# Side-chain replacements in a minibinder against a bacterial FAS1-like dehydratase domain-containing protein

Target sequence: MPEEKLPEWFETDFFLHDKQQRSWDELEVGEEYETVPFTVTAERIAKYVEGTEDYNPVFCDEEAAKDSQFGGIIAPPTIVVPIVFATTPPDIWIKMPGAVNPGQKLEFGVPVRPGDTIRCRARLTDKYTKRGRKYAMGRMHILNQRDEVVCVWTGGLILPR

Starting binder sequence: MIRLTIDFFPPGDEPPDASGAEPLDDSESNNTMLAAAKTMFQPQGEVLPPAKHEVGAETDENGVERLYVFRRDADGTLTLVARVIRERD

Co-folded model of the target and the binder:
Amino acid sequence: MPEEKLPEWFETDFFLHDKQQRSWDELEVGEEYETVPFTVTAERIAKYVEGTEDYNPVFCDEEAAKDSQFGGIIAPPTIVVPIVFATTPPDIWIKMPGAVNPGQKLEFGVPVRPGDTIRCRARLTDKYTKRGRKYAMGRMHILNQRDEVVCVWTGGLILPR
Amino acid sequence: MIRLTIDFFPPGDEPPDASGAEPLDDSESNNTMLAAAKTMFQPQGEVLPPAKHEVGAETDENGVERLYVFRRDADGTLTLVARVIRERD
Repeated sequence: MPEEKLPEWFETDFFLHDKQQRSWDELEVGEEYETVPFTVTAERIAKYVEGTEDYNPVFCDEEAAKDSQFGGIIAPPTIVVPIVFATTPPDIWIKMPGAVNPGQKLEFGVPVRPGDTIRCRARLTDKYTKRGRKYAMGRMHILNQRDEVVCVWTGGLILPR
Repeated sequence: MIRLTIDFFPPGDEPPDASGAEPLDDSESNNTMLAAAKTMFQPQGEVLPPAKHEVGAETDENGVERLYVFRRDADGTLTLVARVIRERD
């Protein structure tokens, strides 16, 4: 399968782009963004398994996974988190250095399999202040190459500016 | 459907009560909830925690699972740094 050309910013340090993000005041509720599509390889799955030490056999044992309800290896569901962050354009508010993560909610759908390409469509759903903190809230739909929902991700960040 | 809710408790915030949590063996099956917490530390710009945090877990009367992630500080104190809630529909 042909690989998509990755944009220049994909290979740079995420925090080197901090001065490009719009401030909290400049955000508009309802604005949307999309991530660069990313193909999840068996190698990336294996590295994620090793890094998180989540050795469920369906993630790392081909024979056990073949005999499972999934019929083959699947990625740990949370692999989407680093991928979405890495593939989000650098001018998007979630990449602002100094942002504080108060928590996130993930609702999982179809699994990610080796060779799947995922992408995310996201919307700023709310912005508000609470106890002097500037919240920016989003809702993300993570889809595979067949437009099936892999994950619905709701949450926000507290922005320093 | 499985739903994970991950919360972080930075210094200065009042953490939730985790006194009912029981320590987990390294071989226990809460690995996906722990992986979720580990994954979410990275976007905050923090260095990944050492290979293992101390963890505790509980399941309430309704089957809702909670995993608590603690950092053991140099003075021996356990500081709650994250909570993962897993719900199944």

The target was a bacterial FAS1-like dehydratase domain-containing protein, and the binder was an 89-residue minibinder. All structures and binding outcomes reported here were computed by structure prediction, and none was measured.

In the starting complex, the first strand of the binder formed backbone hydrogen bonds with the target segment from Pro102 to Phe108. The binder's first helix lay against target residues that included Tyr48, Thr52, Val81, Phe85 and Trp153, with the acidic Glu53 and Asp54 alongside. A binder loop reached target Arg133. Each candidate was made from, and compared with, the best design so far, termed the parent sequence.

## 1. Asn31Glu

After Asn31Glu, the complex was predicted to hold together about as before. Asn31, in the binder's first helix, had only grazed target Glu53 and Asp54. The glutamate placed a negative charge near Asp54, while binder Ala35 gained packing against that same residue. Any repulsion was apparently small or offset, and the replacement was not kept.

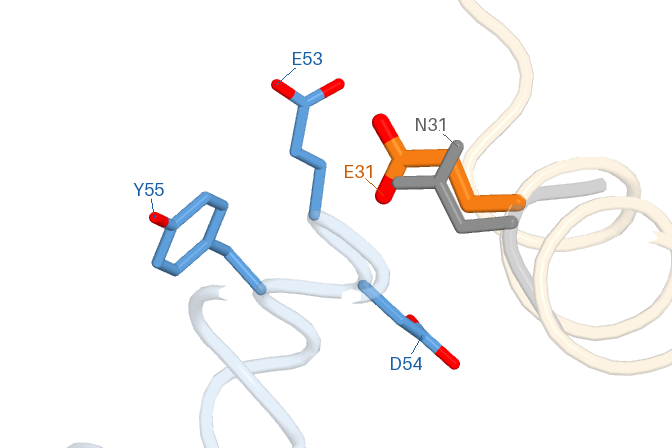
Asn31Glu near target Glu53, Asp54 and Tyr55, with the old side chain in gray, the new one in orange and target residues in blue. Dashes in these pictures mark polar contacts in a single prediction; the text counts only contacts that most of the models share.

## 2. Met40Trp

Met40Trp was predicted to leave the binder holding the target less tightly. From the first helix, Met40 had packed against target Val81, Gln104, Leu106 and Trp153. Tryptophan met the same residues, and binder Ala35 gained contact with target Asp54, so the contacts alone did not explain the loss. A flexible methionine may fit this largely nonpolar patch better than a bulky, rigid indole. Met40 was retained.

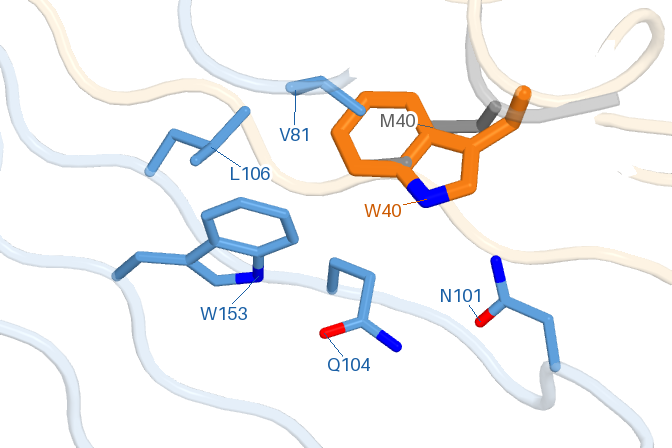
Met40Trp among target Val81, Gln104, Leu106 and Trp153.

## 3. Gln44Thr

With Gln44Thr, the computed affinity for the target stayed about where it was. Gln44, also in the first helix, had rested against target Asn101, whereas the shorter threonine only brushed target Ala99 and Leu157. Elsewhere, binder Asp13 gained a salt bridge to target Arg131. These shifts brought no net advantage, and the parent sequence was unchanged.

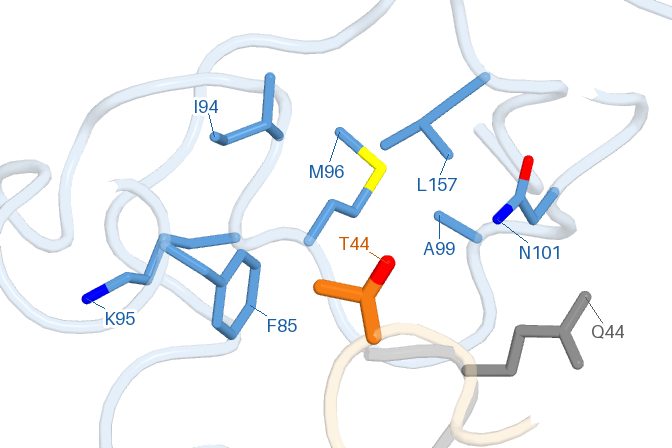
Gln44Thr with surrounding target residues, including Phe85, Ala99, Asn101 and Leu157.

## 4. Gln44Ile

Predicted binding of the Gln44Ile candidate was on a par with that of the parent sequence. The branched, nonpolar isoleucine gave up the contact with target Asn101 and found no lasting substitute. This suggested that the glutamine's packing contributed little in this background. The replacement was not carried forward.

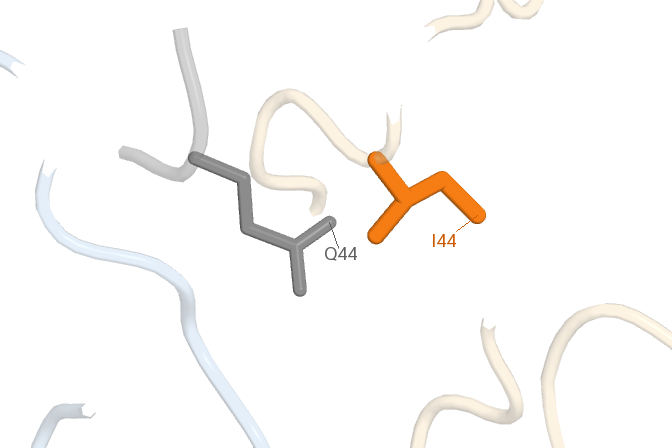
Gln44Ile, with the old binder laid onto the new pose and no target residue close enough to draw.

## 5. Gln44Asn

When Gln44Asn was introduced, the modelled complex was essentially no different in strength. Asparagine preserved the amide on a side chain one carbon shorter, but made no persistent contact with target Asn101 or its neighbors. Position 44 had thus tolerated both polar and nonpolar replacements, and glutamine stayed in place.

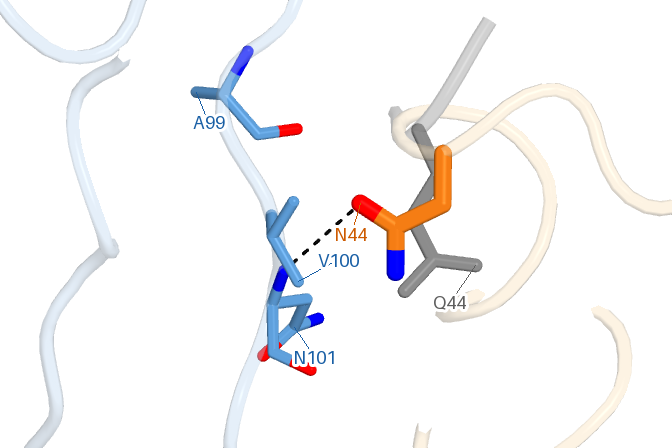
Gln44Asn beside target Ala99, Val100 and Asn101.

## 6. Leu4Trp

Owing to Leu4Trp, the complex was predicted to weaken. Leu4, in the binder's first strand, had formed a backbone hydrogen bond with target Leu106 and packed against target Phe108. Tryptophan kept both interactions, but farther along the strand the backbone bond between binder Phe8 and target Pro102 disappeared. Accommodating the larger ring may have disturbed the strand pairing. Leucine was retained.

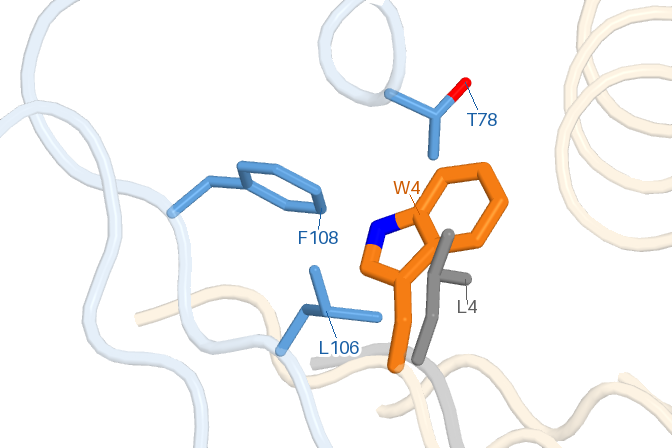
Leu4Trp with target Thr78, Leu106 and Phe108.

## 7. Lys52Gln

Lys52Gln was predicted to leave the binder attached about as tightly as before. Binder position 52 lay in a loop, and neither lysine nor glutamine engaged the target consistently. Removing a positive charge away from the interface appeared to matter little, and the parent sequence stood.

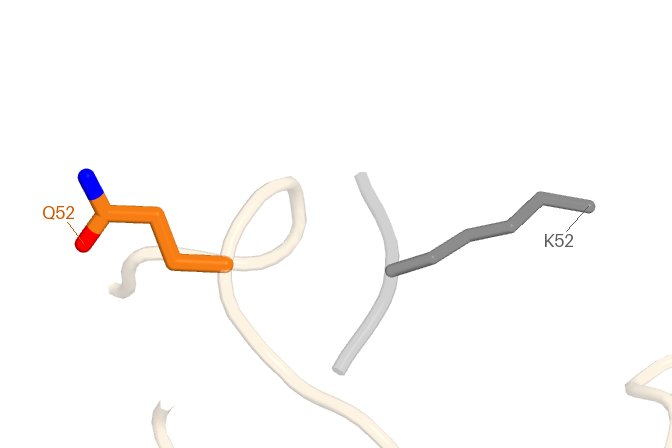
Lys52Gln, with the old binder superimposed on the new pose and no target residue within drawing range.

## 8. Pro10Tyr

With Pro10Tyr, the predicted affinity rose. Pro10, in the loop after the binder's first strand, had made no stable contact with the target. Tyrosine packed against target Val100 and Asn101 and hydrogen-bonded to the Asn101 backbone. A residue offering both a broad aromatic surface and hydrogen bonding probably suited this target loop, extending the interface beyond the paired strands. This candidate became the parent sequence.

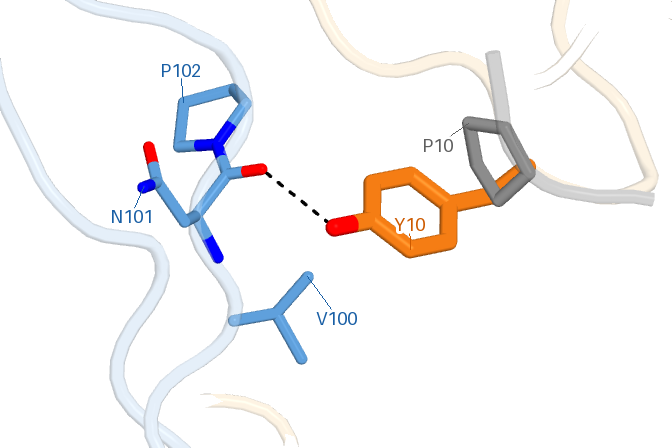
Pro10Tyr beside target Val100, Asn101 and Pro102.

## 9. Asp13Ala

For the Asp13Ala candidate, computed binding showed a large loss relative to the parent sequence. Asp13, in a binder loop, had formed a salt bridge with target Arg133. Alanine, small and uncharged, had no sustained contact with the target. The size of the loss suggested that this charge pair was an important anchor for the loop, and aspartate was kept.

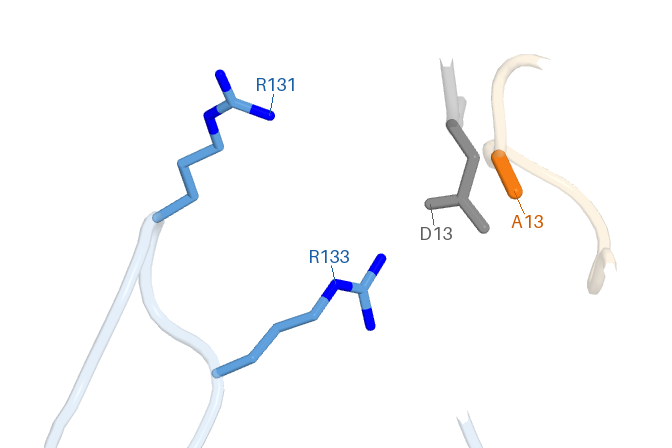
Asp13Ala with target Arg131 and Arg133.

## 10. Ile2Val

When Ile2Val was introduced, the predicted strength of the complex was much the same. Both residues, near the start of the binder's first strand, formed a backbone hydrogen bond with target Phe108. Valine shares the beta-branched shape that favors strands, which plausibly explained why the main-chain interaction survived the loss of a carbon. The replacement was not adopted.

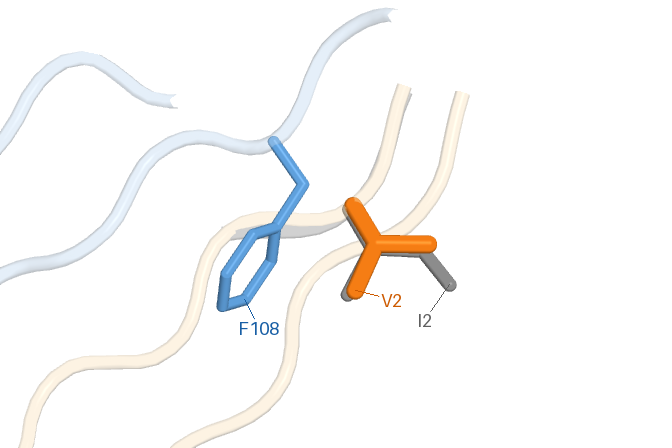
Ile2Val next to target Phe108.

## 11. Ala35Phe

As a result of Ala35Phe, the modelled complex weakened. In the parent sequence, Ala35 of the first helix sat against target Thr52 and Asp54. Phenylalanine instead contacted target Tyr48 and Thr52, and the hydrogen bond from binder Thr39 to Tyr48 was lost. New packing between binder Phe8 and target Gly103 did not compensate. The ring probably crowded a place where the helix approached the target closely, and alanine was retained.

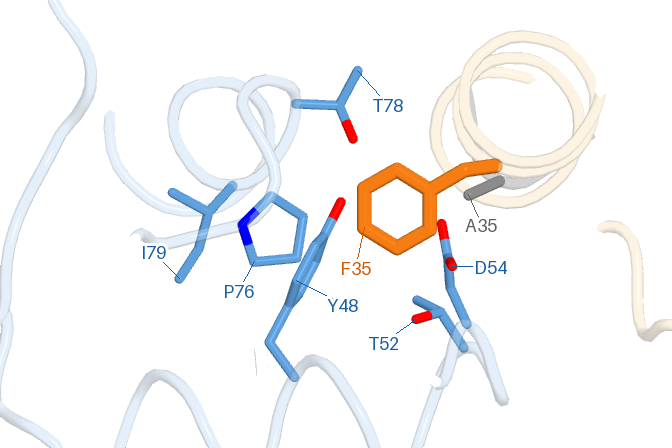
Ala35Phe with nearby target residues, including Tyr48, Thr52, Asp54 and Thr78.

## 12. Thr32Pro

Thr32Pro left the binder with a looser predicted hold on the target. Thr32 had hydrogen-bonded to target Asp54, which proline scarcely reached. Packing was also lost between binder Arg3 and target Lys105 and between binder Met40 and target Leu106, although binder Asn30 gained a hydrogen bond to the backbone of target Tyr55. Proline lacks a backbone amide hydrogen and may have distorted the first helix, so the loss could not be assigned to the missing Asp54 bond alone. The candidate was dropped.

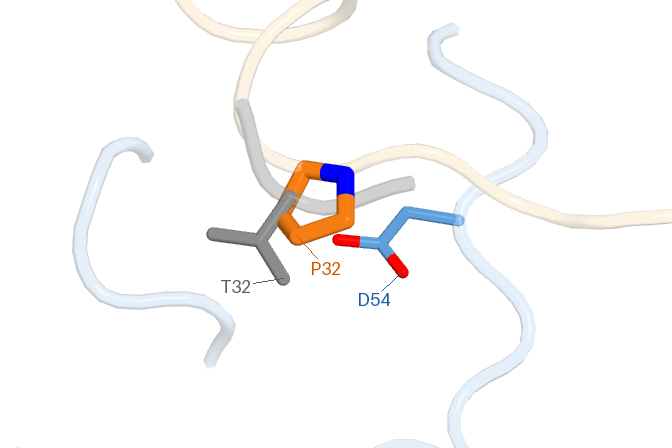
Thr32Pro beside target Asp54.

## 13. Gln42Ala

With Gln42Ala, the expected affinity remained roughly level. Although position 42 belonged to the binder's interface helix, neither glutamine nor alanine maintained a target contact there. Both residues suit a helix, consistent with the neutral result, and the parent sequence was kept.

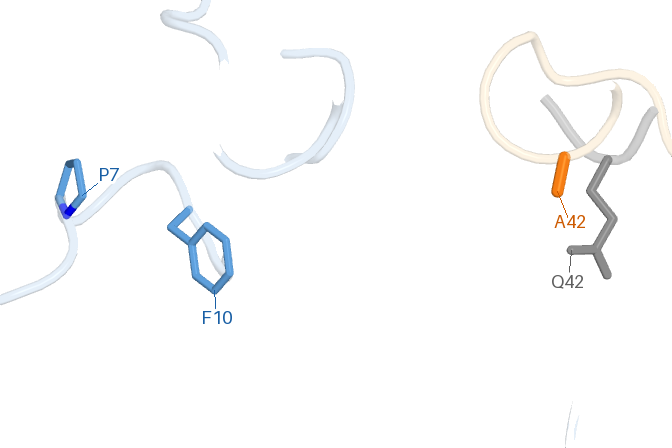
Gln42Ala with target Pro7 and Phe10.

## 14. Asp13Asn

Modelled binding of the Asp13Asn candidate fell far below that of the parent sequence. Asparagine is close to aspartate in size and shape but carries no charge. The salt bridge to target Arg133 vanished, leaving only a glancing contact with target Pro102. Together with Asp13Ala, this pointed to the negative charge as the property that mattered. Asp13 was again retained.

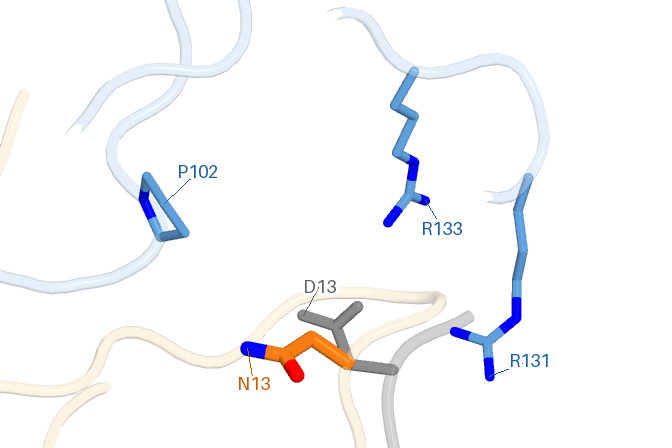
Asp13Asn with target Pro102, Arg131 and Arg133.

## 15. Asn31Arg

When Asn31Arg was introduced, the predicted complex was tighter. Asn31 had made only marginal contact with target Asp54, whereas arginine formed a salt bridge with it. Binder Thr32 lost its hydrogen bond to Asp54, a cost that the new charge pair apparently outweighed. Since glutamate at position 31 had brought no gain, the benefit probably came from presenting a long, positive side chain to the acidic target loop. Arg31 joined Tyr10 in the parent sequence.

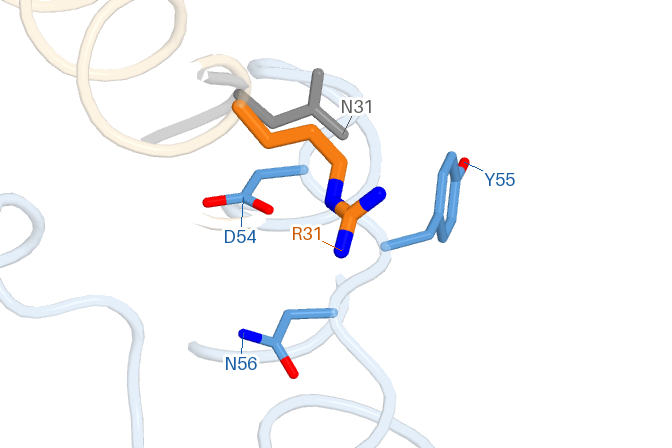
Asn31Arg near target Asp54, Tyr55 and Asn56.

## 16. Leu4Pro

Owing to Leu4Pro, the complex was predicted to weaken sharply. Leu4 had supplied a backbone hydrogen bond to target Leu106 and packing against target Phe108. The proline candidate could not be placed reliably on the target, so its contacts were unknown. Proline cannot donate a backbone hydrogen bond and fits poorly within strands, making disrupted pairing a likely cause. The replacement was discarded.

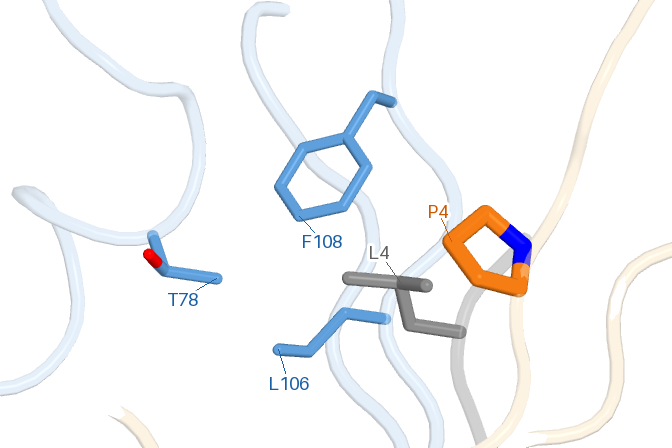
Leu4Pro, laid onto the pose of the parent sequence, with target Thr78, Leu106 and Phe108.

## 17. Leu48Thr

In the prediction, Leu48Thr left the binder holding the target about as tightly. Leu48, in a binder loop, had only skimmed target Gly51, and the smaller, polar threonine made no regular contact. There was evidently little interaction to lose, and the parent sequence did not change.

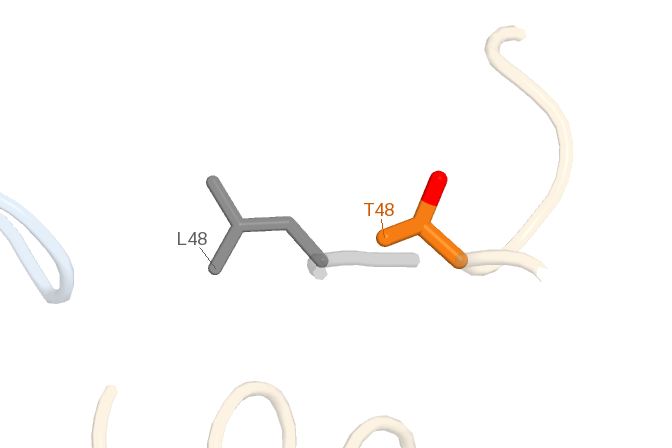
Leu48Thr, with the old binder overlaid on the new pose and no target residue near enough to show.

## 18. Pro43Ala

With Pro43Ala, the computed affinity increased. In the parent sequence, Pro43 of the first helix made only light contact with target Phe14, Phe15 and Phe85. Alanine packed against Phe85, and neighboring binder Gln44 gained both packing and a hydrogen bond with target Asn101. Exchanging proline for a helix-favoring residue may have let this part of the helix settle against the target. The replacement was carried forward.

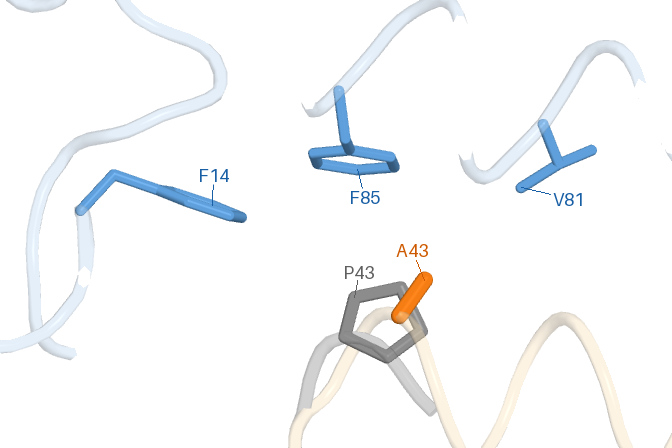
Pro43Ala with target Phe14, Val81 and Phe85.

## Final design and interface preferences

The best design was Pro10Tyr + Asn31Arg + Pro43Ala, which was predicted to bind far better than the starting binder and had a confidently modelled interface.

Final binder sequence: MIRLTIDFFYPGDEPPDASGAEPLDDSESNRTMLAAAKTMFQAQGEVLPPAKHEVGAETDENGVERLYVFRRDADGTLTLVARVIRERD

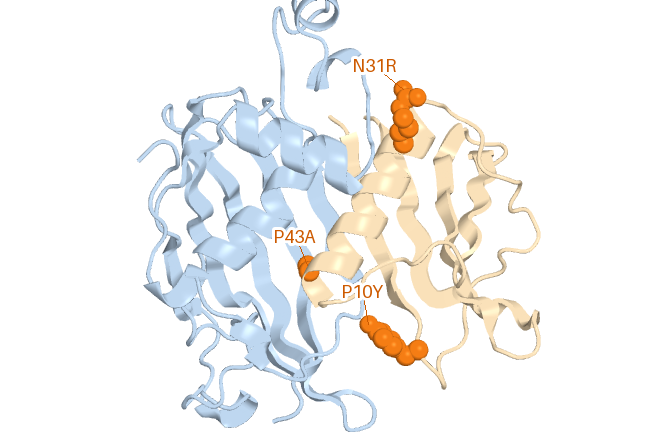
The whole final complex, with the target in pale blue, the binder in pale orange and the side chains from Pro10Tyr + Asn31Arg + Pro43Ala as orange spheres.

The predictions favored a binder strand whose positions 2, 4, 6 and 8 paired through the backbone with target Phe108, Leu106, Gln104 and Pro102, respectively. Leucine was preferred at position 4, and either isoleucine or valine served at position 2. In the following loop, they favored tyrosine at position 10, against target Val100 and Asn101, and a negatively charged aspartate at position 13, opposite target Arg133.

Along the binder helix, the predictions favored a positive arginine at position 31 facing target Asp54, small alanines at positions 35 and 43, and a flexible methionine at position 40 against target Val81 and Trp153. Binder Arg3, Lys38 and Thr39 made polar contacts with target Glu107, Glu53 and Tyr48, respectively, but were never varied. The replacements tried at binder positions 42, 44, 48 and 52 made little difference, although position 44 was examined only while Pro43 was present. On these predictions, the features to avoid in the binder were large aromatic rings at positions 4, 35 and 40, proline at positions 4, 32 and 43, and loss of the negative charge at position 13.